Target, a nucleotidyltransferase domain-containing protein from Pseudomonadota: MIAEGQAIGEYLEHAAALQKSVSAKLRAGPPTLTQAEMDALRYEITDAVDDLRGERSAPELLAIGAMLYPRLAELALRGRGRWSGVGKWTPRLLAEEDHTLGDRFDTAFRALFAASQPGPVIALAESELTPHGGRLFEGDRRTAPPDWRA

Starting design, a 68-residue minibinder: DDEDEEALEEFEELLEQLKELKKKVKKEGGSSEPAKPLLKFLRPLIEIAEFMIENAERSLARRRRRRR

Modelled complex:
């Protein structure tokens, strides 16, 4: 009894130390995106937004939006130096960063998916692109030197 | 590239330590009342470490890919 309780106490202290280490790494954020990685996200988002501006059927808007949502979320999070994710992590991370940002993503993409209204998603994408130079197909450097692919 | 590899090594070390501690708690604590909350505490930490590893691996994979 006493020896067993002492061992668990020692494990609890070790778990708390590991939790502190994990939290510190999580708080520090991921390594910064390279310019090539950021530009790749900007290209993909710009292309998808341009597709949304065309005359699209509801199924086409769904397909475009499904591709755009994770990429726009990654830009928003990684552009702020925060972790990005897939699936269920994405709305959690957005809300943890800023509940207003999370609400805007939810509202905009519901307008797109449920009502075939791309306007709010287009506005969201433009606002998230602005800190990084805006849309990227104007003044494009697609023939740039080797390592753009990063 | 060195920063991503160093981060990956650090996250993998954290994950290994978390898994070893979980193993010890299961082996020595069994289903005792003090062990149950500790196992529940460790599980999300393991998930976070795995998440950080996945992020670092994605960054490294992007850097290895060639431009067409």
């Amino acid at each position: 009894m006493i020896a067993e309780g002492q061992a668990i106490g020692e494990y609890l202290e070790h778990a708390a130390a590991l939790q502190k280490s994990v939290s510190a790494k999580l708080r520090a954020g991921p390594p910064t995106l390279t310019q090539a990685e950021m530009d790749a996200l900007r290209y993909e988002i710009t292309d998808a937004v341009d597709d949304l501006r065309g005359e699209r059927s509801a199924p086409e808007l769904l397909a475009i939006g499904a591709m755009l949502y994770p990429r726009l979320a990654e830009l928003a999070l990684r552009g702020r130096g925060r972790w990005s994710g897939v699936g269920k992590w994405t709305p959690r991370l957005l809300a943890e960063e800023d509940h207003t940002l999370g609400d805007r993503f939810d509202t905009a993409f519901r307008a797109l998916f449920a009502a075939s209204q791309p306007g709010p998603v287009i506005a969201l994408a433009e606002s998230e692109l602005t800190p990084h130079g805006g849309r990227l197909f104007e003044g494009d450097r697609r023939t740039a030197p080797p390592d753009w692919r990063a | 590239d060195d920063e991503d590899e160093e981060a990956l090594e650090e996250f993998e070390e954290l994950l290994e330590q978390l898994k070893e501690l979980k193993k010890k708690v299961k082996k020595e604590g069994g289903s005792s009342e003090p062990a149950k909350p500790l196992l529940k505490f460790l599980r999300p930490l393991i998930e976070i470490a795995e998440f950080m590893i996945e992020n670092a691996e994605r960054s490294l994979a992007r850097r290895r890919r060639r431009r067409r």

The binder laid two helices against the target. The site comprised a helical face running from target Ile8 to Leu26, the loop around Pro31, and a neighboring patch formed by Arg78, the Trp83 to Val86 loop, Trp89 and Leu93. All structures and effects on binding were computed with a model rather than measured. Each trial made its substitutions in the running best binder, initially the starting design.

## Trial 1: Leu38Ala and Arg62Gln

In the second helix, Leu38 rested against target Tyr11 and Leu12, while Arg62 contacted target Glu37, formed a salt bridge with Glu74 and lay near the like-charged Arg78. Predicted binding of the Leu38Ala/Arg62Gln variant was impaired, and the pair was dropped. Ala38 only grazed target Leu12, and Gln62 had no lasting contact. Either the lost hydrophobic packing or the lost salt bridge could have been responsible.

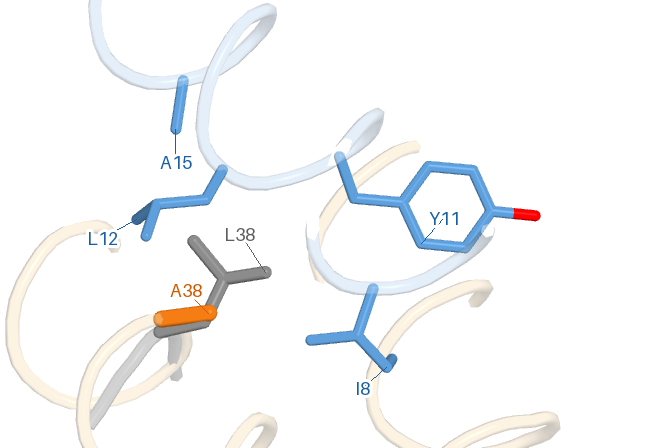
Leu38Ala near target Ile8, Tyr11, Leu12 and Ala15, with the old side chain in gray, the new one in orange and target residues in blue. Here and below, any dashes link polar atoms that lie close in one sampled model; the description keeps to bonds found in a majority of the models.

## Trial 2: Met52Ser

Met52, midway along the second helix, lay against target Lys25 and Trp83. In the model, Met52Ser appeared to compromise binding severely, and it was discarded. The variant could not be placed on the target with confidence, so its contacts were unknown. A small, polar serine probably could not fill the space that methionine had occupied.

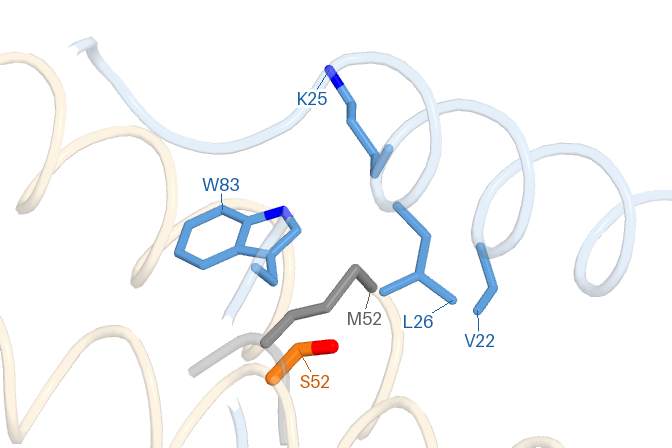
Met52Ser near target Val22, Lys25, Leu26 and Trp83.

## Trial 3: Asn55Glu

One helical turn further on, Asn55 touched target Trp83 and hydrogen-bonded to the backbone of Ser84. The Asn55Glu variant was predicted to bind more avidly than the running best, and replaced it. Glu55 kept the Trp83 contact but not the hydrogen bond, while binder Glu47 gained packing on target Trp89 and salt bridges with Lys88 and Arg92. A negative charge may have suited the vicinity of target Arg78, although the contacts of Glu55 itself did not explain the gain.

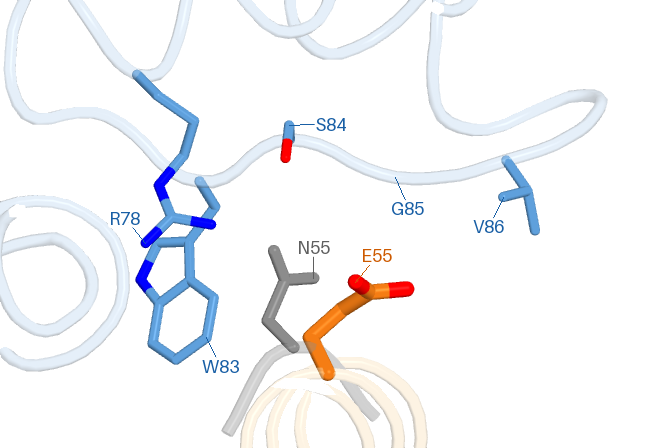
Asn55Glu near target Arg78, Trp83, Ser84, Gly85 and Val86.

## Trial 4: Glu55Tyr

The newly introduced Glu55 leaned on target Trp83. Compared with the running best, Glu55Tyr produced looser predicted binding, so glutamate stayed. Tyr55 reached target Pro30, Arg78 and Trp83 and hydrogen-bonded to Arg78. This wider reach apparently did not make up for replacing a carboxylate with a bulky, neutral ring.

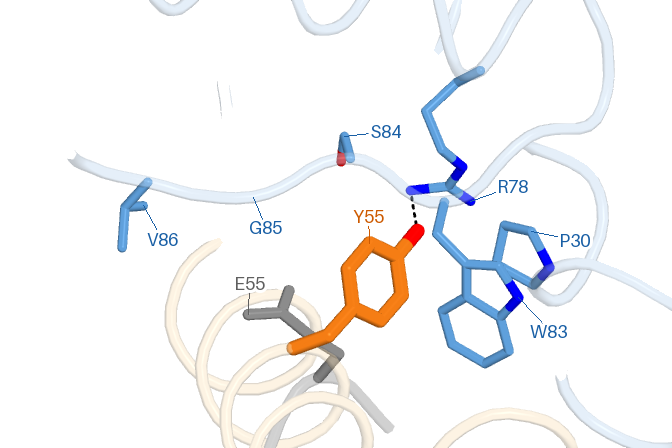
Glu55Tyr near target Pro30, Arg78, Trp83 and Ser84.

## Trial 5: Ile48Leu

Ile48, in the second helix, sat against target Val22 and Leu26. The binder bearing Ile48Leu was computed to engage the target less tightly than the running best, and was set aside. Leu48 retained Val22 but exchanged Leu26 for Trp89, and binder Arg63 lost contact with target Glu37. Leucine branches further from the backbone than isoleucine, which may have drawn it away from Leu26 in this design.

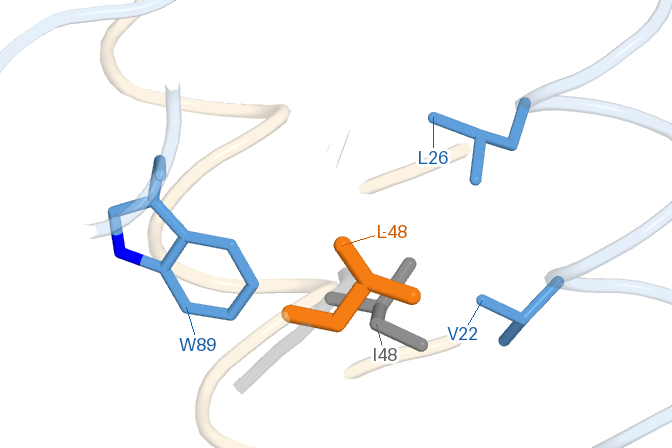
Ile48Leu near target Val22, Leu26 and Trp89.

## Trial 6: Phe51Met

Phe51, in the second helix, contacted target Trp83, Ser84, Trp89 and Leu93. With Phe51Met, predicted affinity increased, and the variant became the running best. Met51 kept both tryptophans and Leu93, and touched Gly85 in place of Ser84. Binder Glu55 now formed a salt bridge with target Arg78 and hydrogen bonds to the Ser84 side chain and backbone, although binder Glu47 lost its salt bridges and Glu10 its packing on target Lys25. The slimmer, flexible methionine may have let the helix settle against the loop.

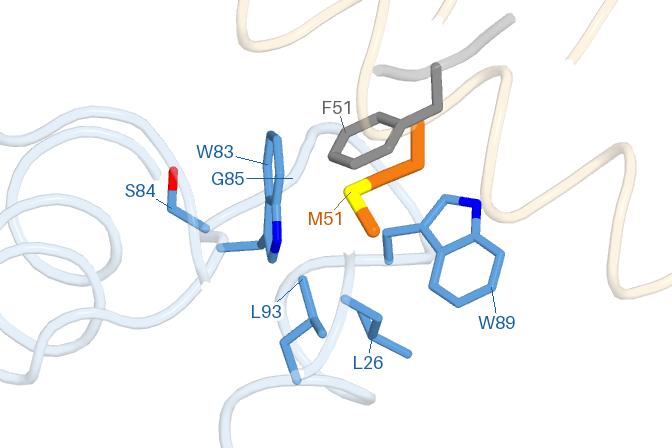
Phe51Met near target Trp83, Ser84, Gly85, Trp89 and Leu93.

## Trial 7: Leu21Phe and Ile48Leu

Leu21, in the first helix, covered target Tyr11, His14 and Ala15, and Ile48 now touched target Val22, Leu26 and Trp89. Predicted binding of the Leu21Phe/Ile48Leu variant was essentially unchanged, and neither substitution was kept. Phe21 added target Leu18, and Leu48 matched the contacts of isoleucine, this time including Leu26. However, binder Gln17, Leu38 and Leu42 lost contact with target Leu18, Leu12 and Ala15, respectively, so gains and losses may have cancelled.

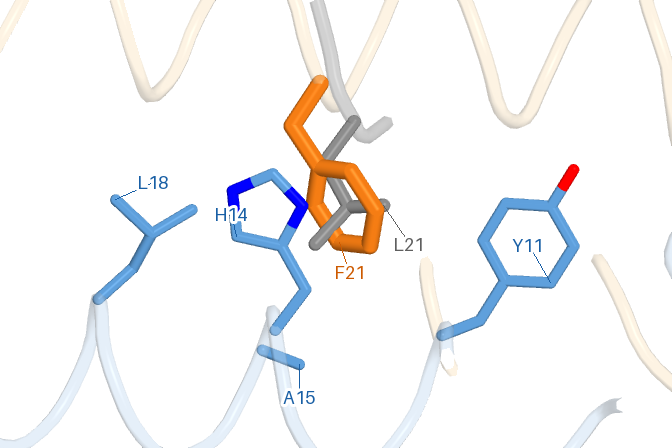
Leu21Phe near target Tyr11, His14, Ala15 and Leu18.

## Trial 8: Leu45Phe and Arg58Ser

In the second helix, Leu45 lay against target Gln19 and Val22, whereas Arg58 only brushed target Val86. Leu45Phe with Arg58Ser appeared neutral in the model and was not adopted. Phe45 had the same partners as leucine, and Ser58 had no persistent contact. Position 45 seemed to have room for a ring, and Arg58 had probably contributed little.

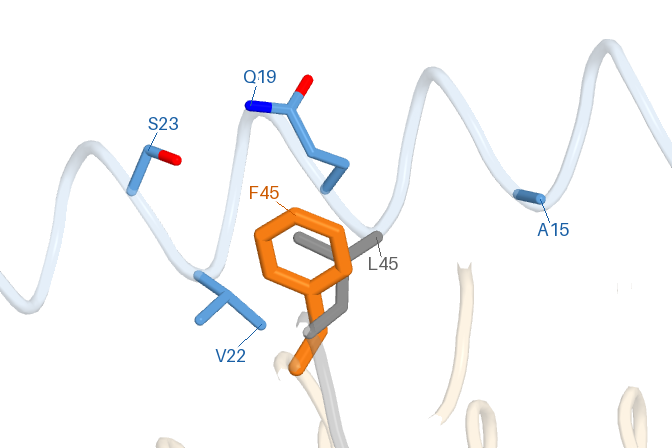
Leu45Phe near target Ala15, Gln19, Val22 and Ser23.

## Trial 9: Glu55Asp

By this stage, Glu55 paired with target Arg78, packed against Trp83 and Ser84, and hydrogen-bonded to the Ser84 side chain and the Ser84 and Gly85 backbone, with the like-charged Glu74 nearby. The Glu55Asp variant was expected to bind about as well as the running best, which was retained. Asp55 preserved the salt bridge, packing and hydrogen bonds, and binder Arg58 gained a hydrogen bond to target Ser84. The carboxylate therefore seemed to matter more than side-chain length.

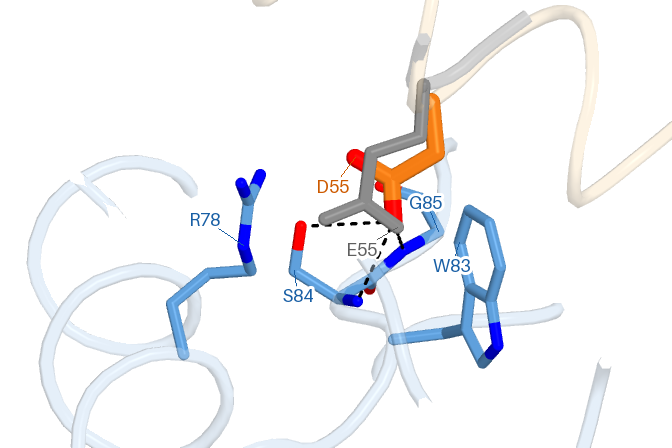
Glu55Asp near target Arg78, Trp83, Ser84 and Gly85.

## Trial 10: Phe11Leu and Ser59Gln

Phe11, in the first helix, rested on target Lys25 and Trp83, while Ser59, in the second, scarcely reached target Glu37 and Arg78. Together, Phe11Leu and Ser59Gln produced tighter predicted binding than the running best, and both were carried forward. Leu11 kept the partners of phenylalanine, Gln59 hydrogen-bonded to target Arg78 and the Pro31 backbone, and binder Ala7 gained packing on target Pro31. The longer reach of glutamine offered a plausible explanation, but neither substitution was tested alone.

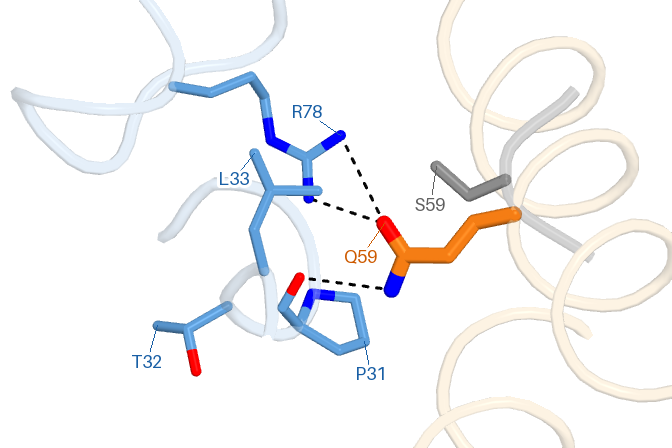
Ser59Gln near target Pro31, Thr32, Leu33 and Arg78.

## Trial 11: Glu28Lys

Glu28, at the end of the first helix, both packed against and hydrogen-bonded to target Tyr11. The binder bearing Glu28Lys was predicted to engage the target about as tightly as the running best, and was not taken further. Lys28 kept the packing without the hydrogen bond, suggesting that neither this bond nor the sign of the charge was important.

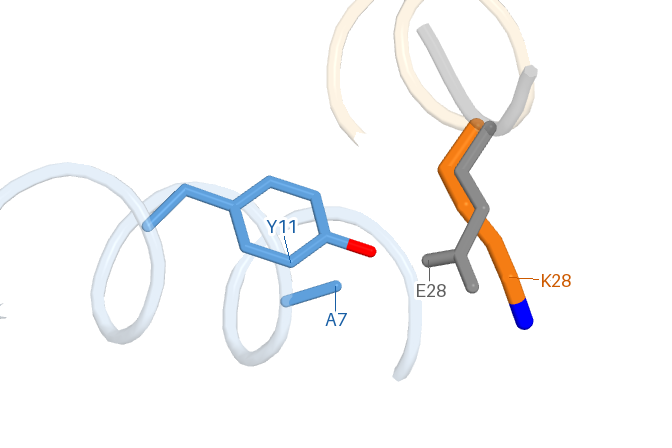
Glu28Lys near target Ala7 and Tyr11.

## Trial 12: Leu18Ile and Ala35Val

Binder Leu18, in the first helix, met the target's own Leu18, and Ala35, early in the second, lightly touched target Ile8. With Leu18Ile and Ala35Val, computed affinity held steady, and the running best stood. Ile18 retained the leucine contact, while Val35 still only skimmed Ile8. These conservative hydrophobic exchanges apparently left the packing much as it was.

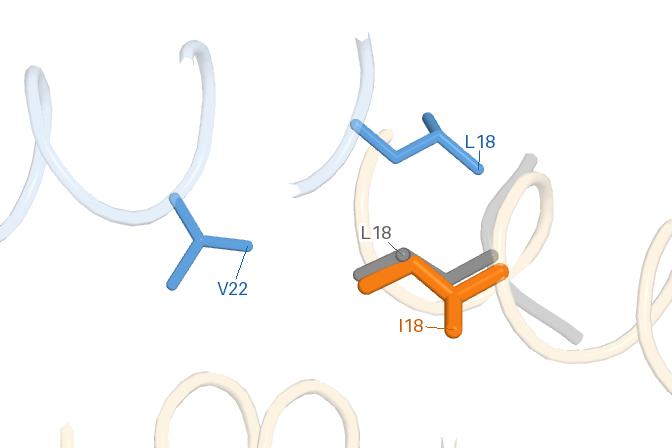
Leu18Ile near target Leu18 and Val22.

## Trial 13: Ala7Glu and Glu28Lys

At opposite ends of the first helix, Ala7 touched target Pro31 and Glu28 held its hydrogen bond and packing with target Tyr11. Predicted binding of the Ala7Glu/Glu28Lys variant was unchanged, and the pair was left out. Glu7 kept Pro31 and added a salt bridge to target Lys25, while Lys28 again made only a packing contact. Because Glu28Lys alone had been neutral, the new bridge seemed to add little, perhaps because binder Glu10 already paired with that lysine.

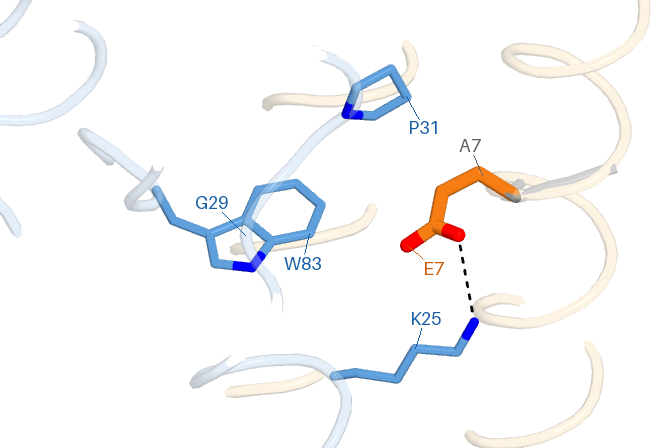
Ala7Glu near target Lys25, Gly29, Pro31 and Trp83.

## Trial 14: Leu18Asn and Arg58Tyr

Binder Leu18 lay against target Leu18, and Arg58 had only marginal contact with target Gly85 and Val86. In the model, Leu18Asn with Arg58Tyr appeared to compromise binding, and both were discarded. Asn18 still touched the leucine, Tyr58 found no stable partner, and binder Gln59 lost its hydrogen bond to the target Pro31 backbone. A polar amide may have been a poor match for the hydrophobic leucine, but the tyrosine could equally have disturbed its neighbor Gln59.

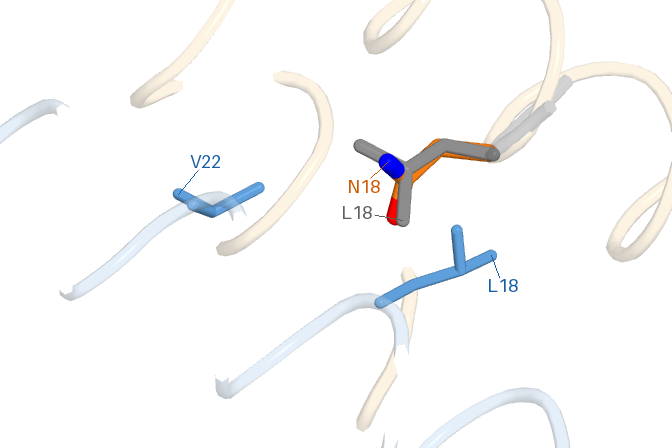
Leu18Asn near target Leu18 and Val22.

## Trial 15: Met52Thr

In the running best, Met52 spanned target Lys25, Leu26 and Trp83. The Met52Thr variant was predicted to bind less avidly, so methionine remained. Thr52 reached only Trp83. Taken with the serine result, this suggested that the position needed a long, nonpolar side chain to link the target's helical face with Trp83.

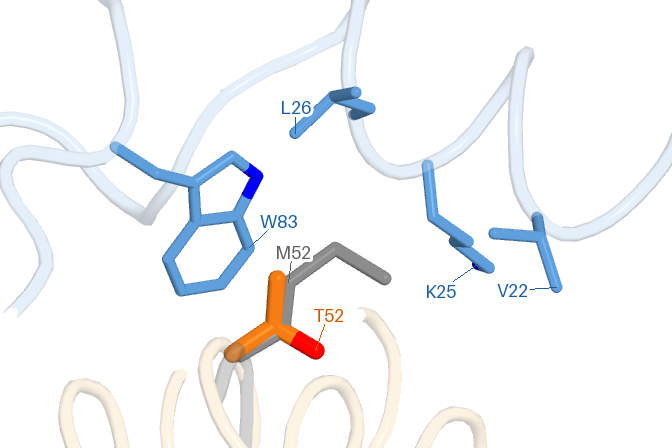
Met52Thr near target Val22, Lys25, Leu26 and Trp83.

## Trial 16: Glu55Leu

Glu55 still held its salt bridge with target Arg78, its packing on Trp83 and Ser84, and its hydrogen bonds to Ser84 and Gly85. Glu55Leu produced looser predicted binding than the running best and was rejected. Leu55 contacted target Trp83, Ser84 and Val86 but could make none of those polar interactions. Binder Glu47 regained a salt bridge with target Lys88, and Met51 reached target Val86, but these apparently did not offset the loss of the carboxylate.

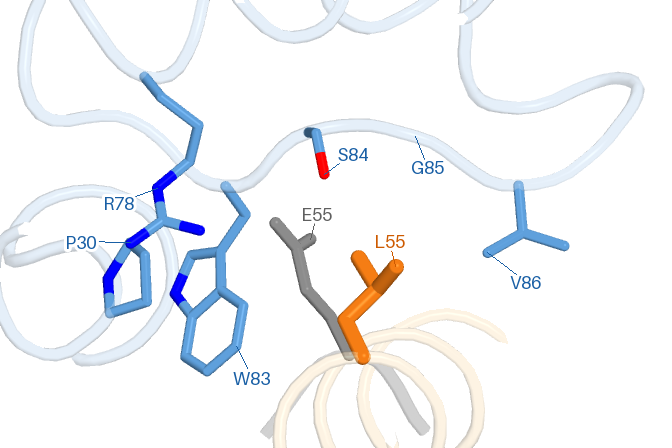
Glu55Leu near target Arg78, Trp83, Ser84, Gly85 and Val86.

## Trial 17: Glu10Met and Phe41Leu

Glu10, in the first helix, formed a salt bridge with target Lys25, and Phe41, in the second, covered target Ala15 and Gln19. The binder bearing Glu10Met and Phe41Leu was modelled to engage the target about as tightly as the running best, which stayed in place. Met10 packed against Lys25, and Leu41 kept the partners of phenylalanine. Neither the salt bridge nor the aromatic ring seemed essential, although opposing effects could not be excluded.

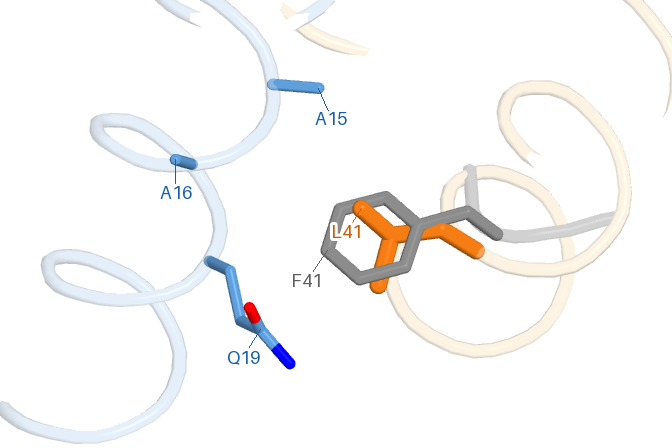
Phe41Leu near target Ala15, Ala16 and Gln19.

## Trial 18: Glu28Ala

Glu28 remained packed against, and hydrogen-bonded to, target Tyr11. With Glu28Ala, predicted affinity stayed level, and the substitution was not kept. Ala28 made only glancing contact with target Glu4, Ile8 and Tyr11. Even the packing at this position thus seemed dispensable, possibly because binder Leu21, Lys24, Val25 and Leu38 also surrounded the tyrosine.

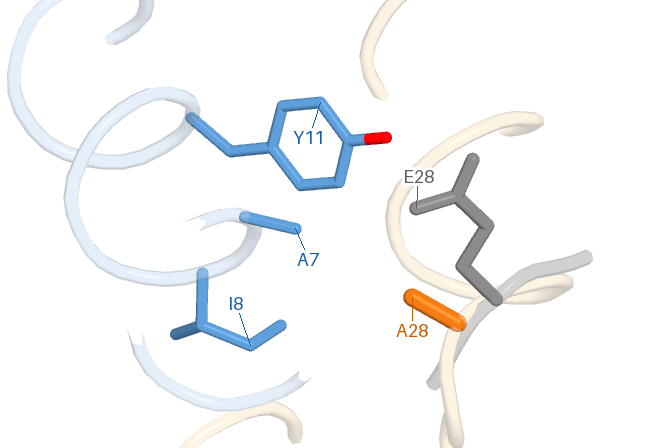
Glu28Ala near target Ala7, Ile8 and Tyr11.

## Trial 19: Leu45Trp

Leu45 rested against target Gln19 and Val22. Predicted binding of the Leu45Trp variant was unchanged, and leucine was retained. Trp45 extended to target Ser23, binder Glu10 gained packing on target Lys25, and binder Gln59 exchanged its hydrogen bond to the target Pro31 backbone for one to Glu37. As with phenylalanine, the position seemed open enough to accept extra bulk without benefiting from it.

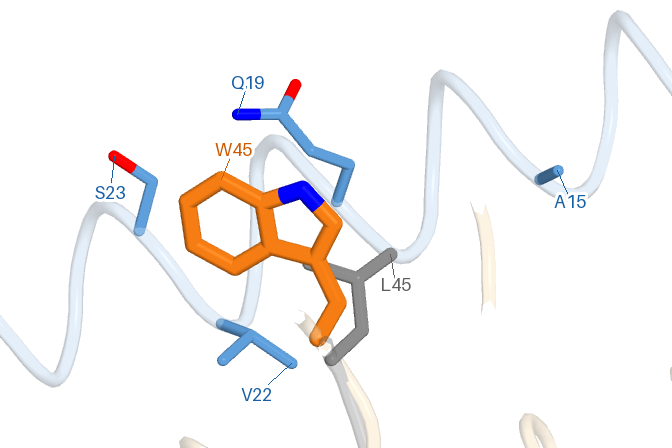
Leu45Trp near target Ala15, Gln19, Val22 and Ser23.

## Final design

The best design overall came from trial 10 and carried Phe11Leu, Phe51Met, Asn55Glu and Ser59Gln. It was predicted to bind far better than the starting design, with a confidently modelled interface.

Final sequence: DDEDEEALEELEELLEQLKELKKKVKKEGGSSEPAKPLLKFLRPLIEIAEMMIEEAERQLARRRRRRR

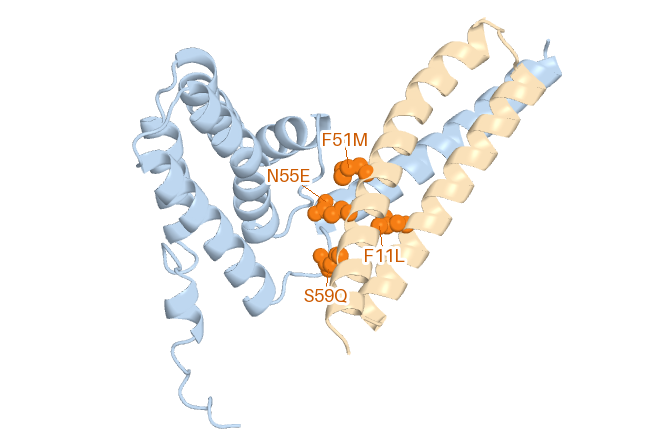
The whole final complex, with the target in pale blue, the binder in pale orange and the side chains that differ from the start as orange spheres.

## What the predictions favor

The predictions favored a hydrophobic core around target Trp83, with polar interactions beside it. Binder position 52 called for a long, nonpolar side chain reaching target Lys25, Leu26 and Trp83. At position 51, flexible methionine was preferred to phenylalanine against target Trp89 and Leu93, and isoleucine was the safer choice at 48. Position 55 favored a carboxylate, from either glutamate or aspartate, facing target Arg78 and the Ser84 and Gly85 backbone. Glutamine at 59, bridging target Arg78 and the Pro31 backbone, was favored in combination with leucine at 11.

Along the target's helical face, the predictions supported keeping hydrophobic side chains at binder positions 18, 21, 38, 41 and 45, although the evidence came mostly from paired substitutions. Larger rings at 21 or 45 brought no predicted gain, nor did an extra salt bridge to target Lys25, and position 28 accepted glutamate, lysine or alanine. The clearest things to avoid were short, polar residues at 52 and bulky, uncharged ones at 55, even where the latter touched more of the target.